Designing a nanobody against NADH:FAD oxidoreductase

The target, from the NADH:FAD oxidoreductase of Burkholderia cepacia: MHAGEAVQQLKKAFETVASFDFRDALSKASTPVTVVATNGPFGLAGLTCSAVCSVCDRPPTVLLCINRKSYAAGIIKSNGVLSVNWLAAGQAVISQTFAGVGSVPMEERFADKGWQTIATGAPYRMDAAVSFDCTIANIVDVGSHSVIFAEVVARNHAEECTPLIYHRRQYATTRSLAE

The starting nanobody: EVQLVESGGGVVQPGGSLRLSCAASGFTSDDYNMYWYRQAAGIERELIASIYIGGTIRYVKSVKGRFTISRDNSENTMYLQMNSLRAEDTGLYYCAKQVFRRGSSGINFRFSKTYWGQGTLVTVSS

Backbone model:
Amino acid sequence: MHAGEAVQQLKKAFETVASFDFRDALSKASTPVTVVATNGPFGLAGLTCSAVCSVCDRPPTVLLCINRKSYAAGIIKSNGVLSVNWLAAGQAVISQTFAGVGSVPMEERFADKGWQTIATGAPYRMDAAVSFDCTIANIVDVGSHSVIFAEVVARNHAEECTPLIYHRRQYATTRSLAE
Amino acid sequence: EVQLVESGGGVVQPGGSLRLSCAASGFTSDDYNMYWYRQAAGIERELIASIYIGGTIRYVKSVKGRFTISRDNSENTMYLQMNSLRAEDTGLYYCAKQVFRRGSSGINFRFSKTYWGQGTLVTVSS
Repeated sequence: MHAGEAVQQLKKAFETVASFDFRDALSKASTPVTVVATNGPFGLAGLTCSAVCSVCDRPPTVLLCINRKSYAAGIIKSNGVLSVNWLAAGQAVISQTFAGVGSVPMEERFADKGWQTIATGAPYRMDAAVSFDCTIANIVDVGSHSVIFAEVVARNHAEECTPLIYHRRQYATTRSLAE
Repeated sequence: EVQLVESGGGVVQPGGSLRLSCAASGFTSDDYNMYWYRQAAGIERELIASIYIGGTIRYVKSVKGRFTISRDNSENTMYLQMNSLRAEDTGLYYCAKQVFRRGSSGINFRFSKTYWGQGTLVTVSS
């Protein structure tokens, strides 16, 4: 078998795993819990999102992945601004609310005074572990989701808190392994 | 009584320039964001440039370096200077103003309201 034929057969042999197996394996990895929020000409919206990471610091950029069919996705993209709010351990109820638990109307999800604004008008959570206020730089669609690249234009963080984590389909937090 | 009126659209050749104006009247709040959106035929409105509360200006990638947003507070007018125009810049250009109210803890985003202009047509063709 020539090397070119072997490479061609390897390409044909590699299939992706089943969706269930993918989701099941992924649930065993820990993820920080965020709420992504927007307010702008197309309205107020937010959703719980665990698919967030940093990209680079020049310019300061994060990415997030959202389902294109979600109510919030169109509004976020059309407003062009968003906040990313890494929740603190005591904020599991906020995570549940923005995930749709209780069917709370969108405007009421932002009713309490803990939601404020910094630079873009996007609401941020004052007592979140970390909040970034962002403008959208780029969007790439992948399957059912959009990857949104956002440049950070303002920030806020809590003085001391432990993060809200999602692990094995449960809310959790961290402790230091200093000893 | 609150009104935004765009003007300055027209027909221009590729590589040309246009200056759009957005005249605002009837507004009393100092706490606002201003935006330019455009809409090509068959496409949803897209954000192209913004001035945020506090004065920060942002552009989307497709217009950065070619378009300049500015404002004249004495005339309550926002401008969009469009240079190096391309065929894909053709569309209806809308200004929008998102007005916030202040609460006891500062700006209360819950009570923002957005006003739109009627649009001004820009056509870039040879």

Numbering is sequential along each chain, and residues are the nanobody's unless assigned to the target. The site includes a target loop carrying Pro41 and Phe42. Tyr37 and Trp116 of the framework lie against both, while Tyr35 and Thr114 meet the proline. CDR2 rests on target Val81, Thr120 and Thr135, and CDR3 reaches a patch around target Leu44, Phe110 and Trp115. All structures and outcomes come from a model's prediction and rating of the interface, unconfirmed by experiment.

1. What happens when R58Y/F109L/S112G alters CDR2 and CDR3 together? The result is a comparable predicted binder, so the starting design remains the incumbent. Tyr58 adds a hydrogen bond to the backbone of target Ile136, while positions 109 and 112 lose theirs to target Asn39. Gains and losses may cancel.

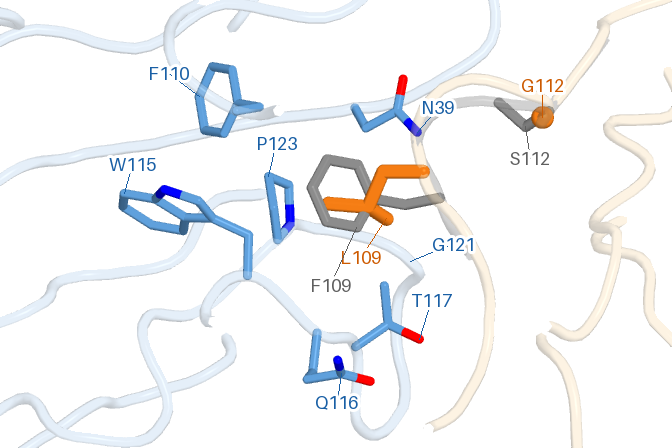
F109L/S112G near target Asn39 and Trp115, with old side chains gray, new ones orange and target residues blue. Here and below, any dashes link polar atoms that lie close in one sampled model; the discussion ignores those that don't recur across predictions.

2. Can methionine stand in for a CDR1 tyrosine, as in Y35M? It makes a far poorer predicted binder. Tyr35 lies against target Pro41, and the mutant cannot be placed reliably. Aromatic faces pair well with proline rings, a fit that a flexible chain may not reproduce.

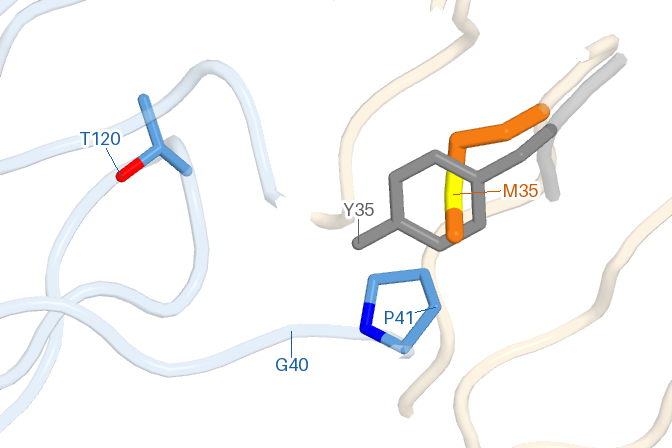
Y35M beside target Gly40, Pro41 and Thr120.

3. How does Y52S/R110N/T114L fare? It is a far poorer predicted binder, with no dependable placement. The original residues touch three parts of the site, including target Val81, Ala111 and Pro41 respectively, and this trial cannot divide the blame.

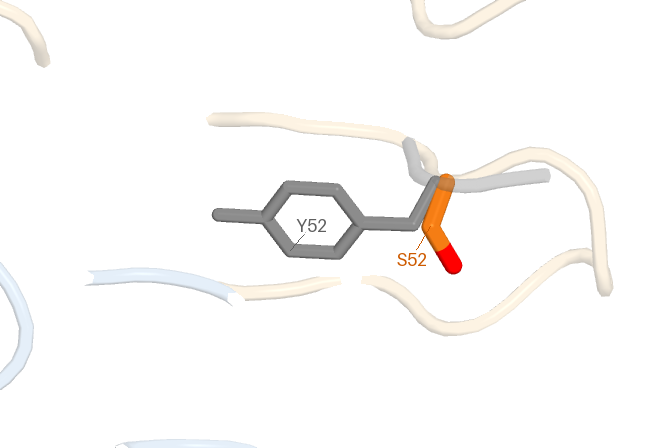
Y52S, with the old binder laid onto the new pose.

4. What about a small, branched side chain, with Y35V? This is a poorer predicted binder. Valine only grazes target Pro41, probably being too short to cover it as tyrosine does, and some CDR3 contacts also disappear.

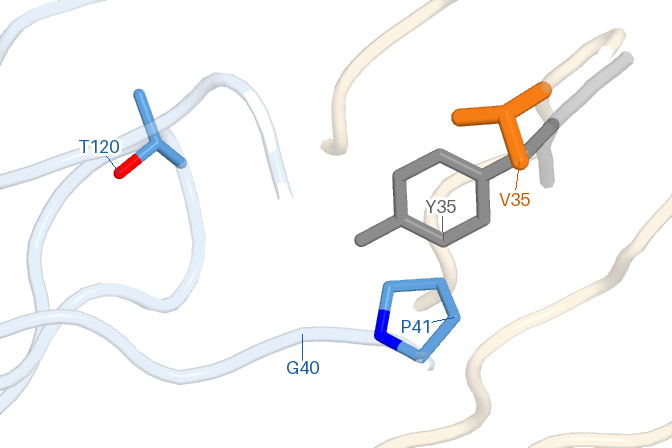
Y35V with target Gly40, Pro41 and Thr120.

5. Suppose Y52Q/F100Y/R110F redistributes the aromatic rings? The design becomes a far poorer predicted binder, too uncertainly positioned for contacts to be read. Removing Tyr52 from target Val81, Thr120 and Thr135 is a plausible cause, shared with trial 3, though neither trial isolates it.

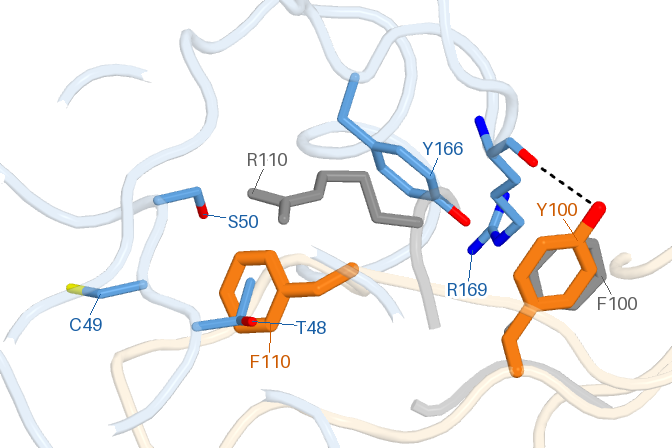
F100Y/R110F near target Thr48, Tyr166 and Arg169, the old binder superimposed on the new pose.

6. Where does leucine fall, in Y35L? It gives a far poorer predicted binder, and no trustworthy arrangement replaces the contact with target Pro41. Three nonaromatic replacements have now lost ground, suggesting that hydrophobicity alone is insufficient. The contacts do not explain why valine suffers least.

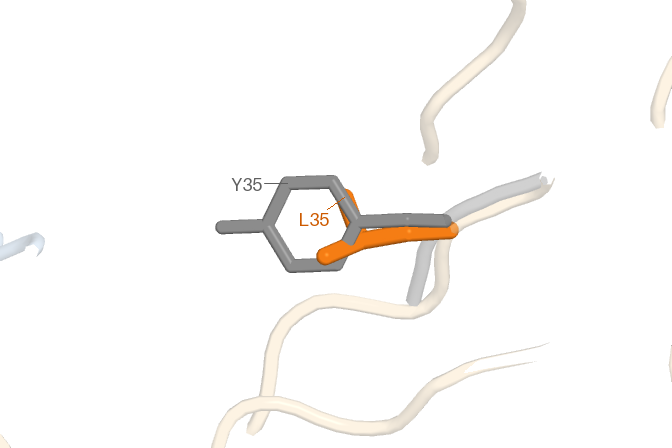
Y35L, with the old binder overlaid on the new pose.

7. What does Y52L do by itself in CDR2? It yields a poorer predicted binder. Leucine keeps target Thr120 but loses target Val81 and Thr135, so the broader tyrosine seems to be what bridges this loop and the neighboring strands.

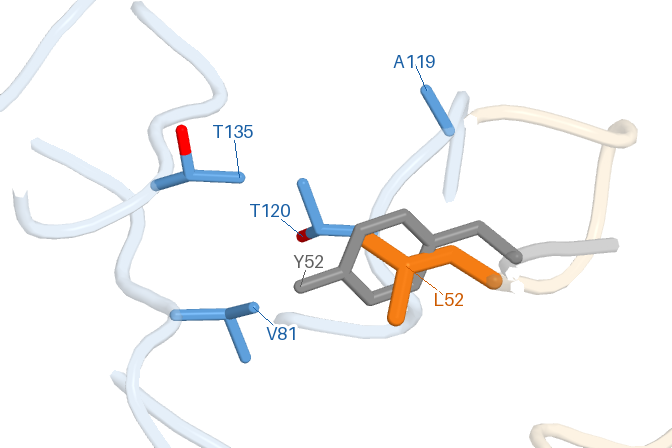
Y52L among target Val81, Ala119, Thr120 and Thr135.

8. How about R58K/R102K/G103S, which preserves the charge? It is a better predicted binder and becomes the incumbent. Lys58 touches target Thr135, as arginine does, and adds a salt bridge to target Glu151. Positions 102 and 103 make no lasting contact before or after, but no single mutation can be credited.

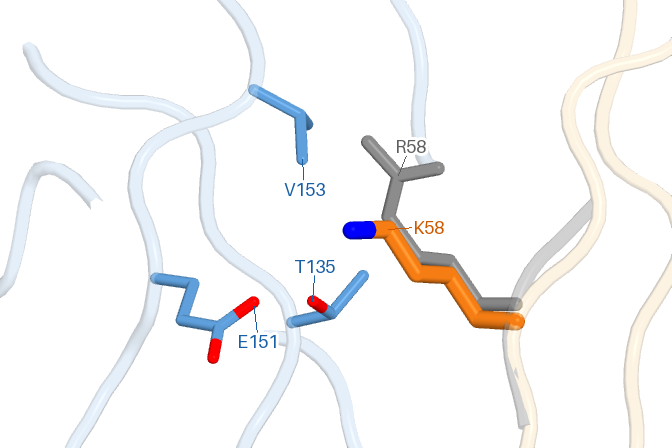
R58K beside target Thr135, Glu151 and Val153.

9. What comes of enlarging a CDR3 ring with F109W? Probably a poorer predicted binder. Tryptophan gains hydrogen bonds to the target backbone from Phe110 to Asp112, but gives up contacts with target Asn39, Trp115, Gln116, Thr117 and Pro123. The larger ring may not fit where phenylalanine sits.

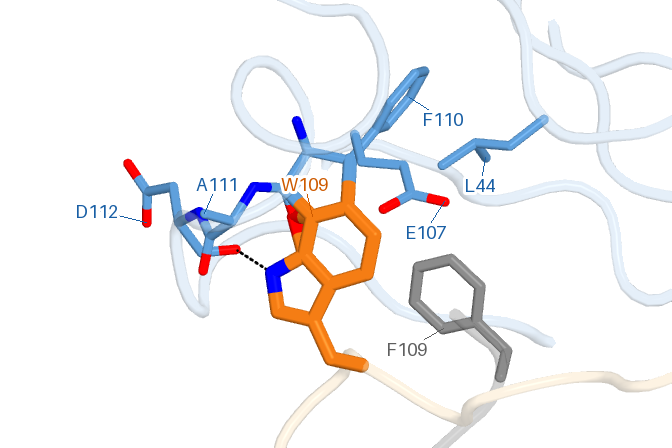
F109W near target Leu44, Phe110 and Asp112, the old binder laid onto the new pose.

10. And if T114F puts a ring near the end of CDR3? The mutant is a poorer predicted binder. Phenylalanine extends the contact from target Pro41 to target Asn39 and Gly40, but Ser112 and Gln98 lose their holds on those two residues. It appears to crowd out its neighbors.

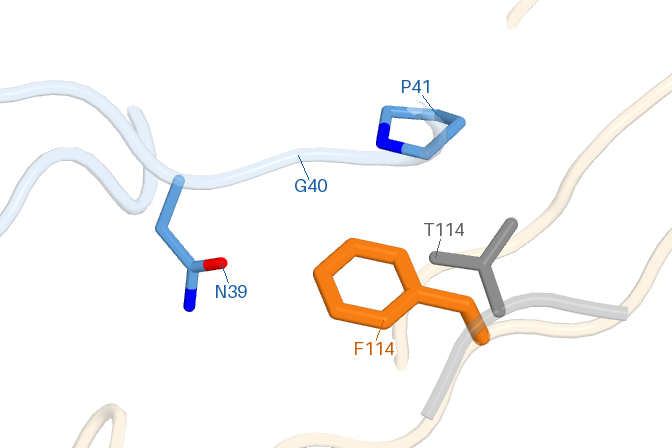
T114F against target Asn39, Gly40 and Pro41.

11. What if F109G removes a side chain altogether? This is a slightly better predicted binder and the new incumbent. Phenylalanine's broad contact with the patch around target Leu44 and Trp115 dwindles to a brush with target Thr117. The contacts do not explain the gain, although glycine might let the loop relax.

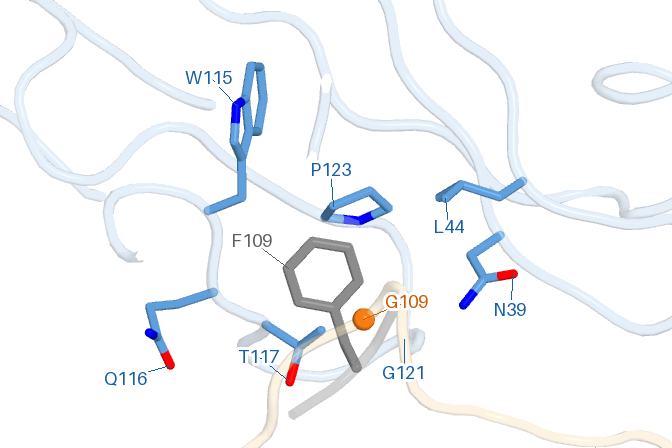
F109G with target Leu44, Trp115, Thr117 and Pro123.

12. Does M34E, in CDR1, make a difference? It produces a far poorer predicted binder. Met34 has no regular contact with the target, yet the mutant finds no reliable placement. This position normally points into the nanobody's core, where a charge could disturb the support for Asn33 and Tyr35.

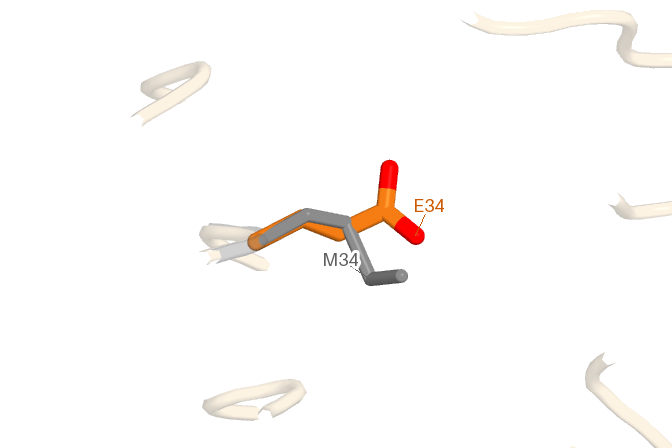
M34E, with the old binder superimposed on the new pose.

13. What does extra bulk in CDR2 do, through I53W? It leaves a similar predicted binder, and the incumbent stays. Isoleucine skims target Ala119, and tryptophan merely extends that light touch to target Thr117 and Ile118. New hydrogen bonds from CDR3 bring no evident advantage either.

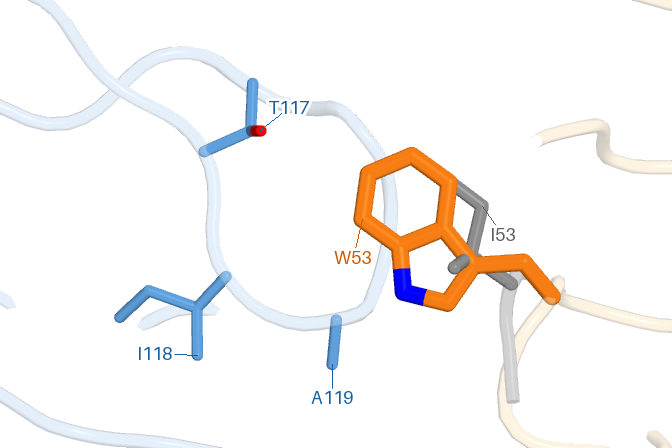
I53W alongside target Thr117, Ile118 and Ala119.

14. How does T56H, also in CDR2, turn out? It is a better predicted binder and takes over as incumbent. Neither threonine nor histidine touches the target consistently, so the contacts offer no explanation. An effect on the loop's shape is possible.

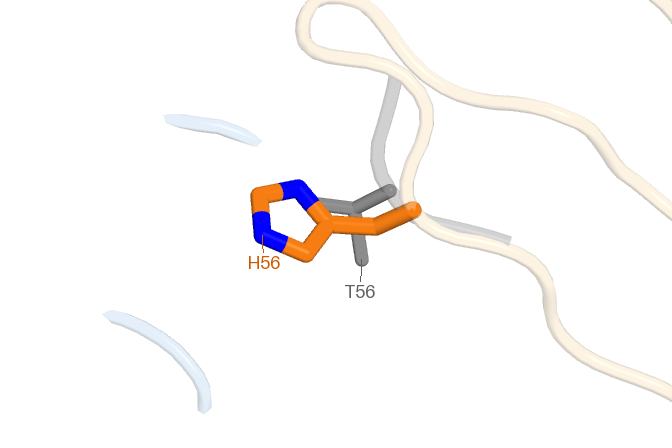
A close view of T56H.

15. What follows when K58N removes a positive charge? The design is an equivalent predicted binder, and Lys58 is retained. Asparagine still rests on target Thr135 but loses the hydrogen bond to it and the salt bridge to target Glu151. That bridge therefore looks dispensable, which cautions against crediting it for trial 8.

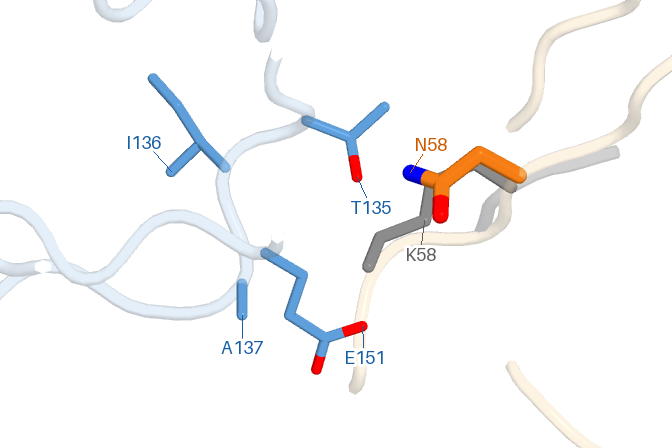
K58N near target Thr135, Ala137 and Glu151.

16. Does moving a side chain's branch point, with I107L, matter? The predicted binder is about as good, and the incumbent stands. Leucine reaches target Ala111, whereas isoleucine has no persistent partner, but this small hydrophobic contact apparently adds little.

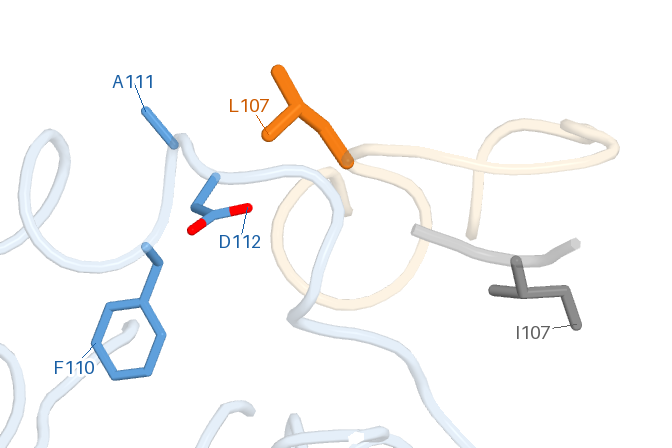
I107L by target Phe110, Ala111 and Asp112, the old binder overlaid on the new pose.

17. What happens when G109Y brings a ring back? It gives a comparable predicted binder, so Gly109 stays. Where glycine makes only glancing contacts, tyrosine covers the patch around target Leu44 and Trp115 and forms hydrogen bonds with target Asn39 and Phe110. Filling this patch seems to offer little net benefit.

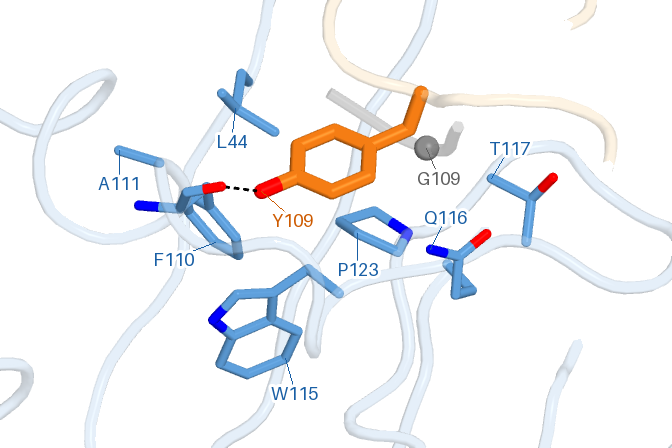
G109Y among target Leu44, Phe110, Trp115 and Pro123.

18. How does T114L behave on its own? It is a far poorer predicted binder. Leucine hardly reaches threonine's partner, target Pro41, and the nanobody shifts, with CDR2 gaining contacts at target Ala119 while Tyr37 loses target Pro41, Phe42 and Ser78. As with T114F, a larger hydrophobic residue seems to disrupt the fit, which may also contribute to trial 3.

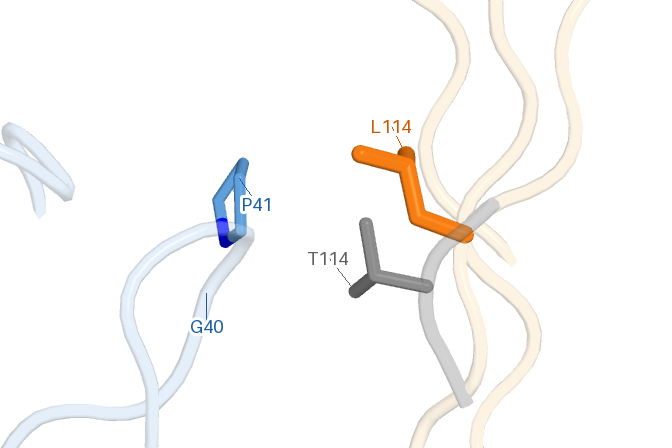
T114L beside target Gly40 and Pro41.

19. What does trading charge for a ring do in R110W? It makes a similar predicted binder, leaving the incumbent in place. Arginine already lies against target Phe110 and Ala111. Tryptophan adds target Leu44 and Glu107 and exchanges one hydrogen bond to the target backbone for another, without evident benefit.

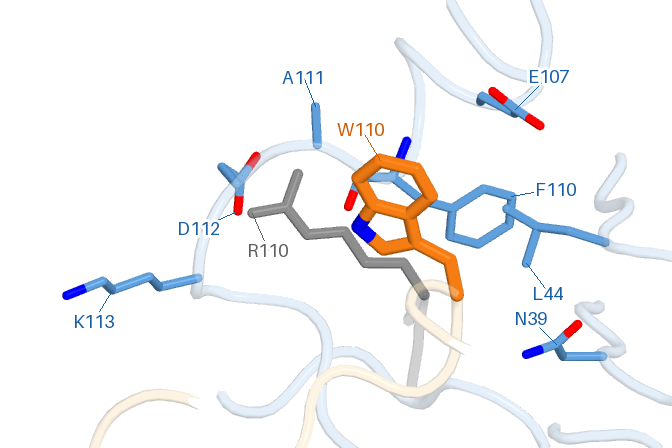
R110W with target Leu44, Glu107, Phe110 and Ala111.

The best design is the incumbent from trial 14, carrying T56H/R58K/R102K/G103S/F109G. It is a far better predicted binder than the start, and its interface is modelled with confidence.

Its sequence: EVQLVESGGGVVQPGGSLRLSCAASGFTSDDYNMYWYRQAAGIERELIASIYIGGHIKYVKSVKGRFTISRDNSENTMYLQMNSLRAEDTGLYYCAKQVFRKSSSGINGRFSKTYWGQGTLVTVSS

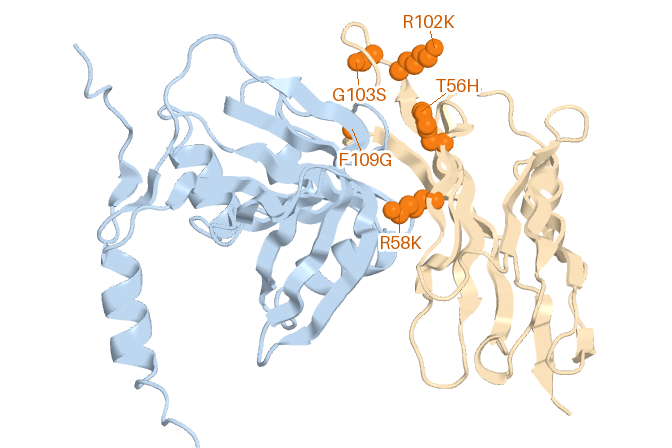
The final complex, with the target pale blue, the nanobody pale orange and side chains that differ from the start as orange spheres.

What, then, does this target want? The predictions favor a close aromatic fit around its Pro41 and Phe42. That means tyrosine at 35 and a compact threonine at 114, alongside Tyr37 and Trp116, whose roles are inferred from contacts alone. They also favor the broad ring of Tyr52 across target Val81, Thr120 and Thr135. Hydrogen bonds from Asn33 to target Thr120 and from Ser112 to target Asn39 persist in the best design, though neither is tested alone.

Elsewhere there is more freedom. Histidine is favored at 56 for no visible reason, position 58 accepts lysine or asparagine, and glycine suffices at 109. Added contact from positions 53, 107, 109 or 110 brings no clear predicted gain. The predictions argue against aliphatic replacements for Tyr35 or Tyr52, bulky hydrophobic residues at 114, and a negative charge at the presumably buried position 34.